# Shaping an antibody interface against an M15 family peptidase

A phenylalanine in a loop, flanked by glycine and serine, is the landmark of this site on the target, an M15 family peptidase. The binder is an antibody Fv. Every structure and binding effect described here is predicted by computation, not measured in a laboratory.

Target sequence: MVSVEIPVWRLRNGQKVAGTAHVQVLSSIANDVKEIFTEIYNGPEQFPIESVGGYNWRSNGLGSNHSSGTAIDINPDANPQIDVDSTTVLVGNKWEPGVNPYSIGRDSDVVKAFGKHGWNWGAGFSRADMMHFDY

Starting design: VH: QVQLVQSGAEVKKPGSSVKVSCKAFGGNFDIPQISWVRQAPGQGLEWMGRIITVNGTVNYAQKFQGRVTLIADKSTNTAYMELSSLRSEDTAVYYCAGTLFLPFTNAISIWGQGTMVTVSS VL: DIQMTQSPSSLSASVGDRVTITCRASQGVNGYLAWYQQKPEKAPKSLIYAANRLHSGVPSRFSGSGSGTDFTLTISSLQPEDFATYYCQQSYSRTWTFGGGTKVEIK

Backbone model:
Amino acid sequence: MVSVEIPVWRLRNGQKVAGTAHVQVLSSIANDVKEIFTEIYNGPEQFPIESVGGYNWRSNGLGSNHSSGTAIDINPDANPQIDVDSTTVLVGNKWEPGVNPYSIGRDSDVVKAFGKHGWNWGAGFSRADMMHFDY
Amino acid sequence: QVQLVQSGAEVKKPGSSVKVSCKAFGGNFDIPQISWVRQAPGQGLEWMGRIITVNGTVNYAQKFQGRVTLIADKSTNTAYMELSSLRSEDTAVYYCAGTLFLPFTNAISIWGQGTMVTVSS
Amino acid sequence: DIQMTQSPSSLSASVGDRVTITCRASQGVNGYLAWYQQKPEKAPKSLIYAANRLHSGVPSRFSGSGSGTDFTLTISSLQPEDFATYYCQQSYSRTWTFGGGTKVEIK
């Protein structure tokens, strides 16, 4: 595992502020991860990243790509796990893309960058996981 | 909207190589991933590998590791699959297949017409 | 690589029948399962992605279900144009795999 330093936008007092974050991933995908977050950072949204996690980010790791270093969670509080009924929030808070600046929209720079690089978005799971991207 | 058009049928001798082309029309070369899938006569579909077009990263099925090479050329909107050390059991139709953006998954949504490759002495 | 086992390998059915095809993965694929239809001497056609989502233009008589390792394609009322071979495929791991196929034949 390696720690990758990534550029991020933070939202502070309504203002976008440049910053950095670190995410631990499998060494073989480290450059790919750096490219993805650089594309998000340079995108027109300036999408704010408050929280990002990779290797062993989730406390459980139940068959998770987080335990293999091939998964990344972004802004969990605004990008929930939603039950199979498509309405019940299991983890996190209501998903409000376009209203909450931390929520990842379907046409967002985040989804486009990960998609270009062949990652899966957890929004496609039966129990949707809106924060989650895996390789 | 987007079409994948493949090169024509080929007849090859054992031990040689084949290079099949797959040209994208109607969307430029903005297809994020190109997979290659083959089908031997009377057999099922067999995934060979994929290429991520933005950076050329490849993933190959273990069976083809070391014999297959995938290339994407953005300047010509064309992907290529090269298979080396051909054997008679490599006789198959070879498809290129594109993953377009779907909001929830990276699944194949568009297929080329197929290229028959026959390996015989 | 994740092995995908389809059953049955073939079946015979009549127009109007309900047809069920199953697909089992050797390990969990988190709903990253697709279904394809292929007619003789034609390229495959994409039917279902993400286990249960229909591709654009696919008739509503097709449905997918399942999670984890066990998945099902259902055709609620078989039509003449549905006689074909059907394949499942996982797209969860870095190396994708197809099932062996299920040939649906006219009875």

Binder residues carry H: for the heavy chain or L: for the light chain, and target residues have no prefix. Numbering runs sequentially along each chain.

## L:tyrosine 32 to serine

In CDR-L1, L:Tyr32 rests against Asn120 and Phe125. Does serine here give better affinity than the starting design has?

No, predicted affinity is about equal, and the mutation is not kept. Serine only grazes Asn120, while L:Tyr92 gains a backbone hydrogen bond to that residue, perhaps offsetting the lost packing.

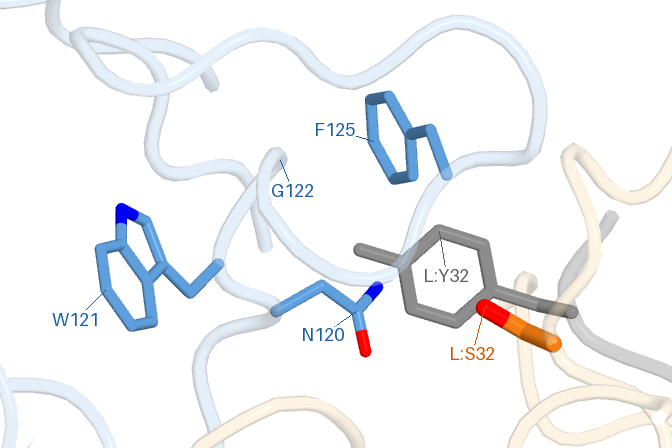
L:tyrosine 32 to serine near Asn120 and Phe125, with the old side chain gray, the new one orange and target residues blue. The close-ups each come from a single predicted structure, whose polar contacts are dashed; the text counts only contacts that most of the models share.

## H:isoleucine 52 to leucine, L:tyrosine 32 to tryptophan, L:arginine 53 to lysine

H:Ile52 in CDR-H2 meets His117, L:Tyr32 meets Asn120 and Phe125, and L:Arg53 in CDR-L2 brushes Ala123. Do these mutations bring about stronger binding?

No, predicted binding weakens, so the starting design stays. The mutant cannot be placed reliably on the target, leaving no contacts to explain the loss.

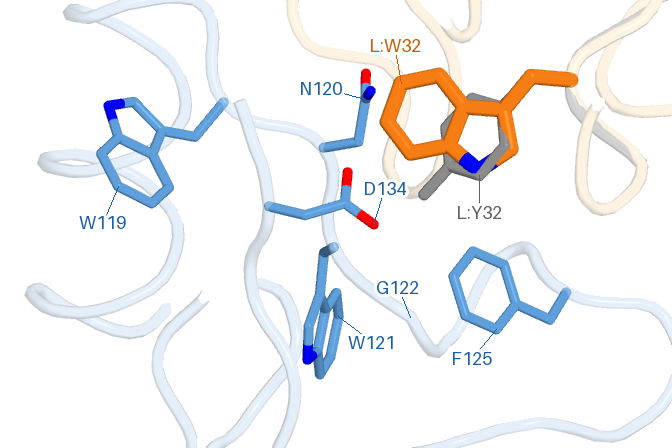
L:tyrosine 32 to tryptophan, overlaid on the earlier pose beside Asn120 and Phe125.

## H:proline 32 to serine

H:Pro32 in CDR-H1 lightly touches Gly115 and Lys116. Would serine hurt how the binder sticks?

No, it likely has no real effect, and proline stays. Contacts shift elsewhere, but serine makes the same faint ones, suggesting that this position contributes little here.

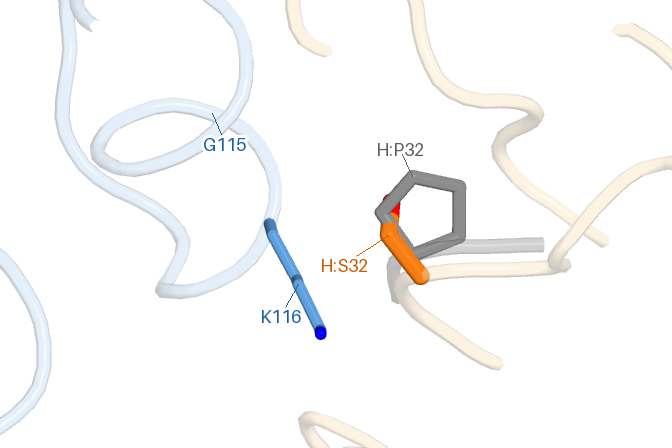
H:proline 32 to serine beside Gly115 and Lys116.

## L:asparagine 30 to tryptophan

L:Asn30 in CDR-L1 lies against Phe125. Does tryptophan give better affinity?

No, computed affinity is poorer, and asparagine remains. No dependable binding arrangement emerges. Aromatic rings often pack well together, but this position may lack room for one.

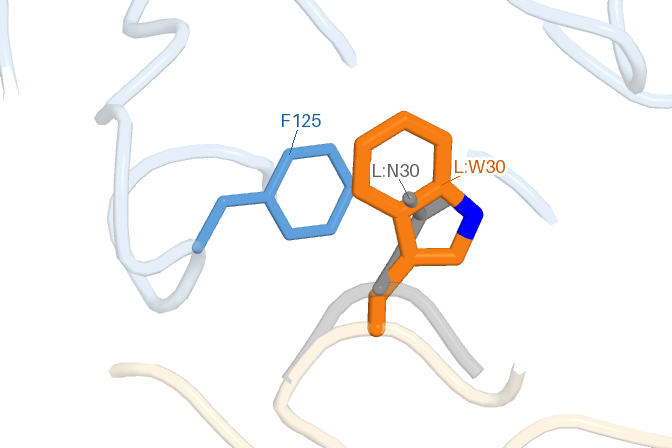
L:asparagine 30 to tryptophan beside Phe125.

## H:threonine 57 to arginine

H:Thr57 in CDR-H2 just reaches Tyr135. Does arginine bring about stronger binding?

Yes, far stronger binding is predicted, making this the best design so far. Arginine packs against Tyr135 and Asp32 and forms a salt bridge with the latter, so its reach and positive charge probably both help. Elsewhere, H:Phe101 gains contact with Val111, and H:Gln33 loses its packing against Gly118.

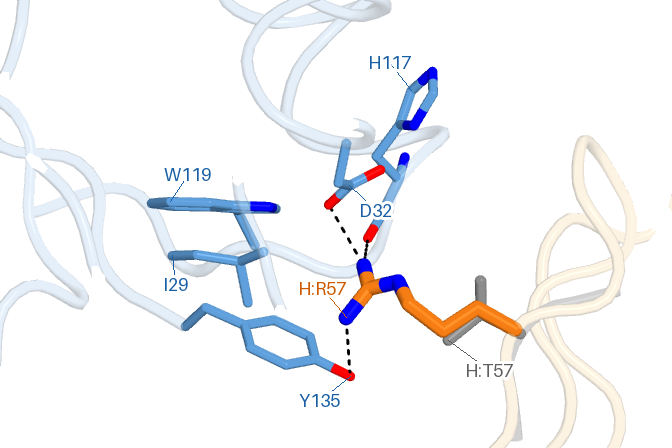
H:threonine 57 to arginine near Asp32 and Tyr135.

## H:phenylalanine 104 to leucine, L:tyrosine 32 to phenylalanine, L:tyrosine 92 to arginine

H:Phe104 in CDR-H3 contacts Arg106, Ala123 and Gly124. L:Tyr32 meets Asn120 and Phe125 and hydrogen-bonds to the Trp121 backbone. L:Tyr92 in CDR-L3 hydrogen-bonds to Asp134 and, through its backbone, Asn120. Would these mutations hurt binding?

No, they are predicted to help, and all are carried forward. L:Arg92 keeps the backbone bond, packs against Phe125 and forms a salt bridge with Asp134. L:Phe32 trades the Trp121 bond for contact with Gly124, while H:Leu104 meets Trp121 and Ala123. The new charge pair plausibly contributes, though this mutant isolates no single change.

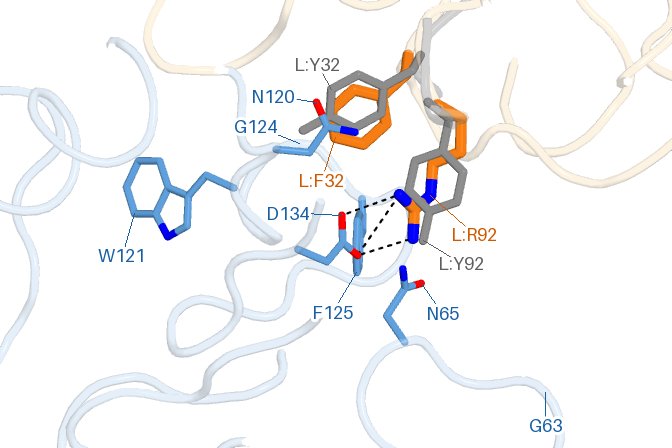
L:tyrosine 92 to arginine and L:tyrosine 32 to phenylalanine among Asn120, Phe125 and Asp134.

## H:leucine 104 to lysine, L:phenylalanine 32 to tyrosine, L:arginine 94 to lysine

H:Leu104 touches Trp121 and Ala123, and L:Phe32 touches Asn120, Gly124 and Phe125. L:Arg94 in CDR-L3 lies against Tyr135 and hydrogen-bonds to its backbone. Does this mutant have better affinity than the best design so far?

No, predicted affinity is far poorer, and it is dropped. H:Lys104 finds no lasting contact, L:Lys94 loses the hydrogen bond, and L:Tyr32 regains the Trp121 bond but leaves Gly124. Putting a charge where leucine made nonpolar contacts may be part of the cost.

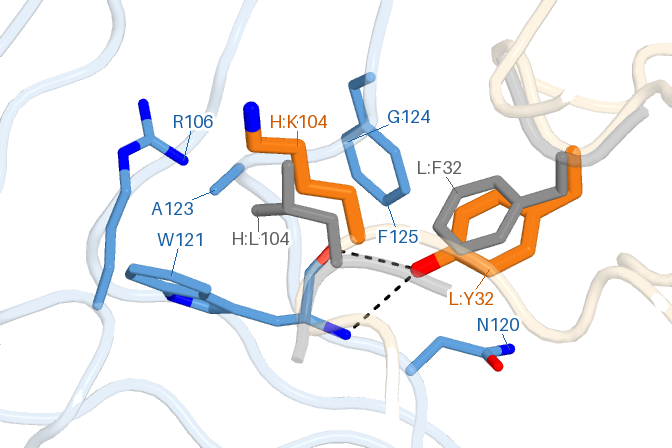
L:phenylalanine 32 to tyrosine and H:leucine 104 to lysine near Trp121, Ala123 and Phe125.

## H:asparagine 55 to threonine, H:arginine 57 to tyrosine, L:arginine 92 to serine

H:Asn55 in CDR-H2 hydrogen-bonds to Asp32. H:Arg57 now contacts Asp32, Tyr135 and the Ser28 backbone, while L:Arg92 engages Asn120, Phe125 and Asp134. Do these mutations strengthen binding?

No, modelled binding weakens greatly, and none is kept. The mutant's placement is uncertain, but removing both arginines from beside target aspartates is a plausible cause.

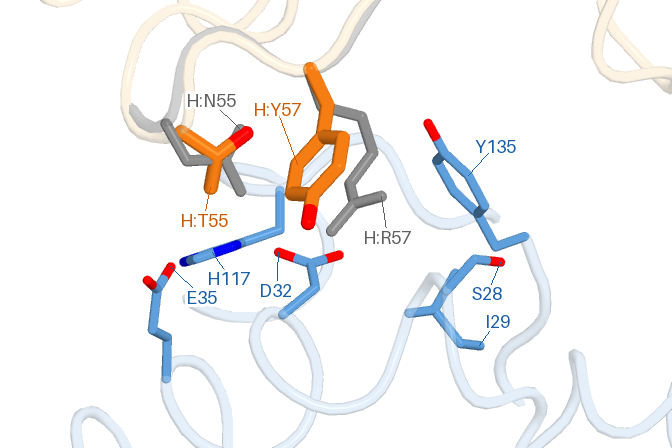
H:arginine 57 to tyrosine and H:asparagine 55 to threonine, overlaid on the earlier pose near Asp32, Glu35 and Tyr135.

## H:proline 32 to alanine, H:arginine 57 to leucine, L:arginine 94 to glycine

H:Pro32 brushes Lys116, H:Arg57 reaches Ser28, Asp32 and Tyr135, and L:Arg94 also holds Tyr135. Would these mutations hurt how the binder sticks?

Yes, they are predicted to hurt badly and are discarded. No trustworthy complex emerges. Neither leucine nor glycine offers arginine's charge or side-chain hydrogen bonds, which may matter around Asp32 and Tyr135.

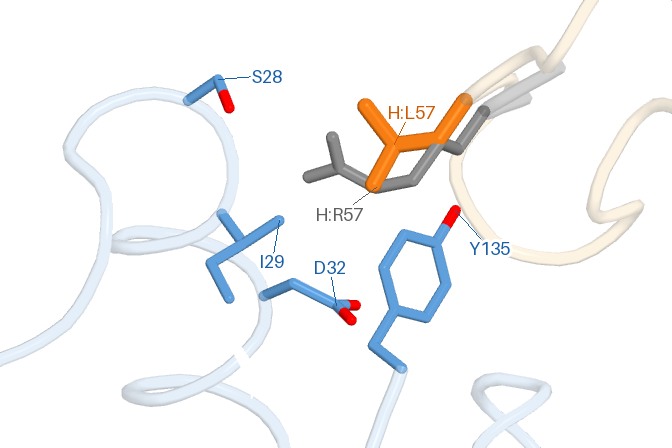
H:arginine 57 to leucine near Ser28, Asp32 and Tyr135.

## L:arginine 92 to asparagine

L:Arg92 pairs with Asp134, rests against Phe125 and bonds through its backbone to Asn120. Does asparagine give better affinity?

No, expected affinity is poorer, so arginine stays. Asparagine merely skims Asn120, and L:Asn30 loses a hydrogen bond to the Ser126 backbone. This lone mutation suggests that arginine's length and charge matter here.

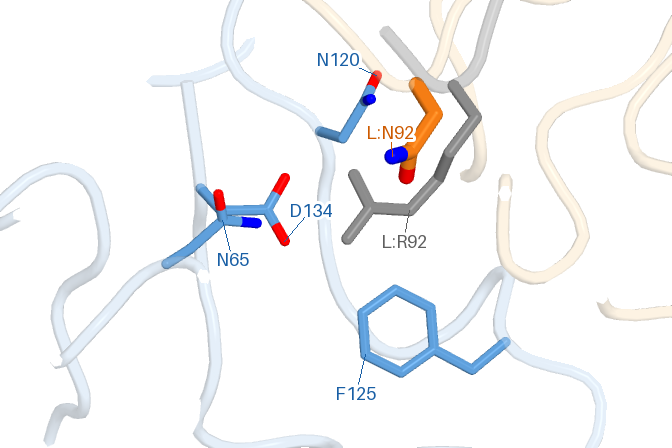
L:arginine 92 to asparagine near Asn120, Phe125 and Asp134.

## H:arginine 57 to histidine, L:serine 91 to threonine, L:arginine 94 to tyrosine

H:Arg57 contacts Ser28, Asp32 and Tyr135, L:Ser91 in CDR-L3 grazes Asn120, and L:Arg94 holds Tyr135. Do these mutations bring about stronger binding?

No, predicted binding is much weaker, and the best design so far stands. Without a reliable structure the cause is open, though histidine, shorter and mostly neutral, seems a poor substitute beside Asp32.

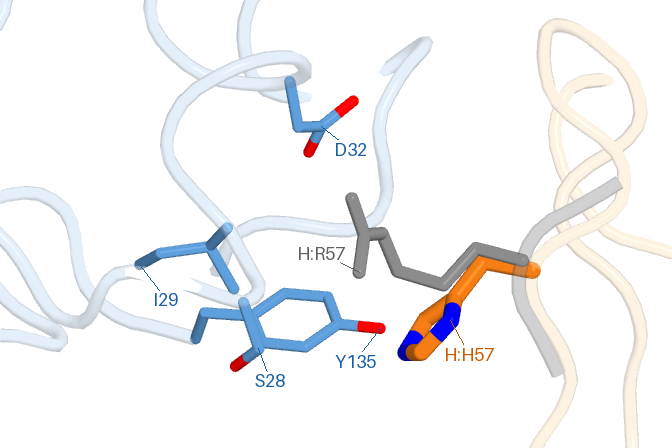
H:arginine 57 to histidine near Ser28, Asp32 and Tyr135.

## H:asparagine 55 to tryptophan, H:asparagine 59 to phenylalanine, L:phenylalanine 32 to tyrosine

In CDR-H2, H:Asn55 hydrogen-bonds to Asp32 and H:Asn59 to Tyr135. L:Phe32 sits against Asn120, Gly124 and Phe125. Would these mutations hurt binding?

Yes, a large loss is predicted, and they are set aside. The model settles on no convincing placement. Bulky rings replacing small hydrogen-bonding side chains may be responsible, but the light-chain change cannot be excluded.

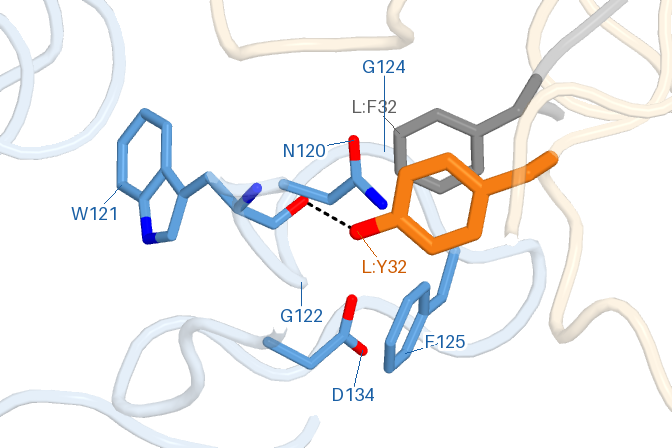
L:phenylalanine 32 to tyrosine near Asn120, Gly124 and Phe125.

## L:glycine 31 to lysine

L:Gly31 in CDR-L1 makes only glancing contact with Gly124 and Ser126. Does lysine give better affinity?

Yes, predicted affinity is better, and lysine is carried forward. Its backbone hydrogen-bonds to that of Gly124, and framework residue L:Ser67 gains a hydrogen bond to Ser126. No salt bridge appears, so the benefit may come from how the loop sits.

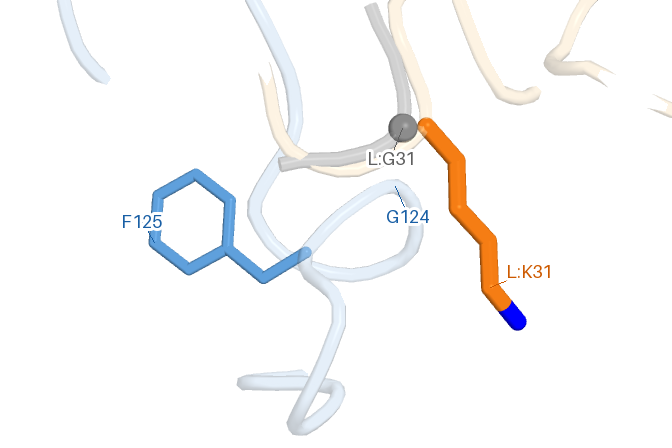
L:glycine 31 to lysine beside Gly124 and Phe125.

## H:arginine 57 to leucine, H:leucine 104 to tyrosine, L:phenylalanine 32 to tyrosine

H:Arg57 engages Ser28, Asp32 and Tyr135, H:Leu104 touches Trp121, and L:Phe32 meets Asn120, Gly124 and Phe125. Do these mutations strengthen binding?

No, computed binding weakens sharply, and none is adopted. The complex is too uncertain to inspect. Losing H:Arg57 is a likely contributor, as in earlier mutants, but the effects cannot be separated.

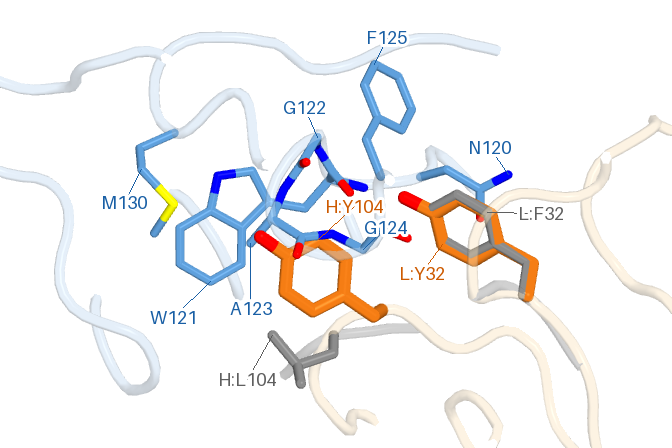
L:phenylalanine 32 to tyrosine and H:leucine 104 to tyrosine, overlaid on the earlier pose near Asn120, Trp121 and Phe125.

## H:isoleucine 52 to phenylalanine, H:leucine 104 to tyrosine, L:asparagine 30 to aspartate

H:Ile52 touches His117, H:Leu104 touches Trp121, and L:Asn30 rests against Phe125 while hydrogen-bonding to Ser126. Would these mutations hurt how the binder sticks?

No, they are expected to help, and all are kept. H:Phe52 covers Gly118 as well as His117, and L:Asp30 preserves asparagine's contacts. H:Tyr104 packs against Trp95 and Arg106, bonding backbone to backbone with the latter. Broader aromatic packing may explain the gain, although the same tyrosine appears in the preceding, much poorer mutant and cannot be credited alone.

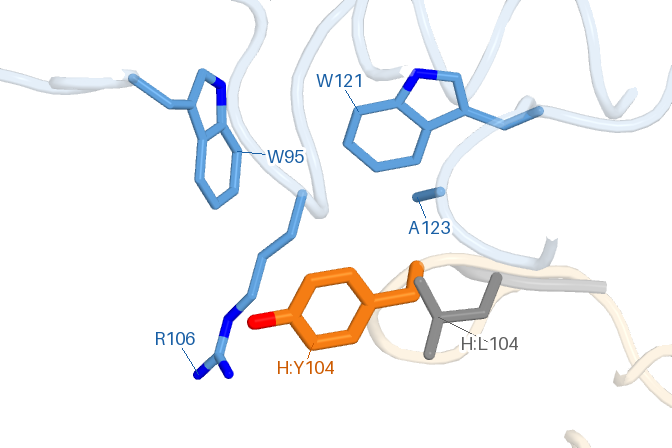
H:leucine 104 to tyrosine among Trp95, Arg106 and Trp121.

## H:glutamine 33 to histidine, H:arginine 57 to isoleucine, L:aspartate 30 to tyrosine

H:Gln33 in CDR-H1 hydrogen-bonds to the Gly115 backbone. H:Arg57 forms a salt bridge with Asp32 and a hydrogen bond to Tyr135, and L:Asp30 contacts Phe125 and Ser126. Do these mutations give better affinity?

No, predicted affinity is far poorer, and they are dropped. No credible docking emerges, but the loss fits earlier results from removing H:Arg57 or placing a ring at L:30.

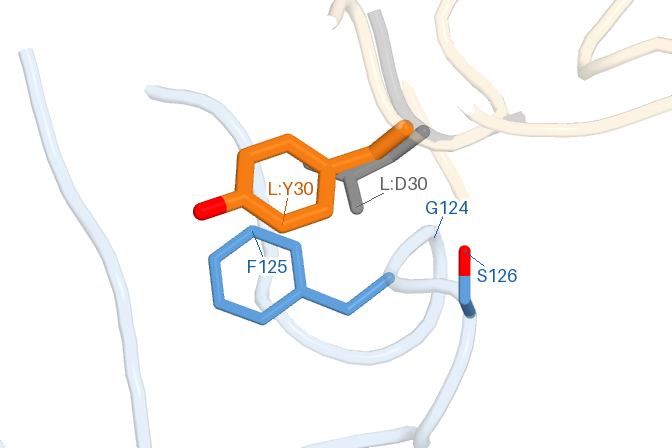
L:aspartate 30 to tyrosine near Gly124, Phe125 and Ser126.

## What this target wants from a binder

The best design overall carries H:Phe52, H:Arg57, H:Tyr104, L:Asp30, L:Lys31, L:Phe32 and L:Arg92. It is predicted to bind far better than the starting design, with a confidently modelled interface.

Final design: VH: QVQLVQSGAEVKKPGSSVKVSCKAFGGNFDIPQISWVRQAPGQGLEWMGRIFTVNGRVNYAQKFQGRVTLIADKSTNTAYMELSSLRSEDTAVYYCAGTLFLPYTNAISIWGQGTMVTVSS VL: DIQMTQSPSSLSASVGDRVTITCRASQGVDKFLAWYQQKPEKAPKSLIYAANRLHSGVPSRFSGSGSGTDFTLTISSLQPEDFATYYCQQSRSRTWTFGGGTKVEIK

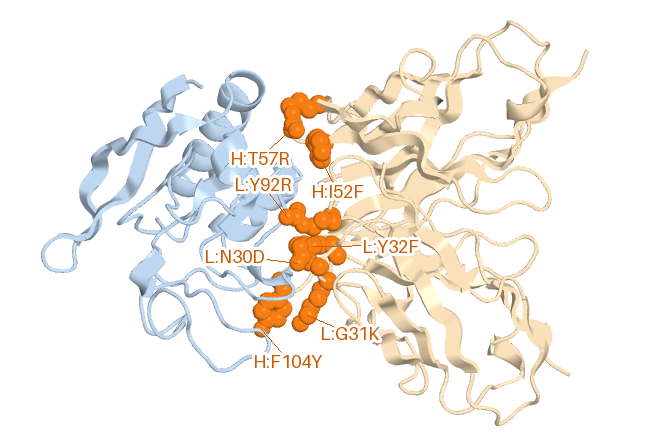
The whole final complex, with the target pale blue, the binder pale orange and side chains that differ from the start as orange spheres.

The predictions favor long, positive side chains facing the target's aspartates: H:Arg57 at Asp32 and L:Arg92 at Asp134. They also favor lysine over glycine at L:31, beside Gly124. Each of these preferences has support from a single mutation.

On evidence from combined mutations only, they favor aromatic rings at H:52 against His117, at H:104 against Trp95 and Arg106, and phenylalanine at L:32 against Phe125, although serine matches tyrosine there in the starting design. Small polar residues appear to suit L:30, H:55 and H:59, while L:Arg94 holds Tyr135. H:Val54 and H:Phe101 pack against the helix around Lys116 but remain untested.

The predictions argue against replacing H:Arg57 or L:Arg92 and against bulky rings at L:30. Less certainly, they discourage lysine at H:104, rings at H:55 and H:59, restoring tyrosine at L:32, and giving up L:Arg94.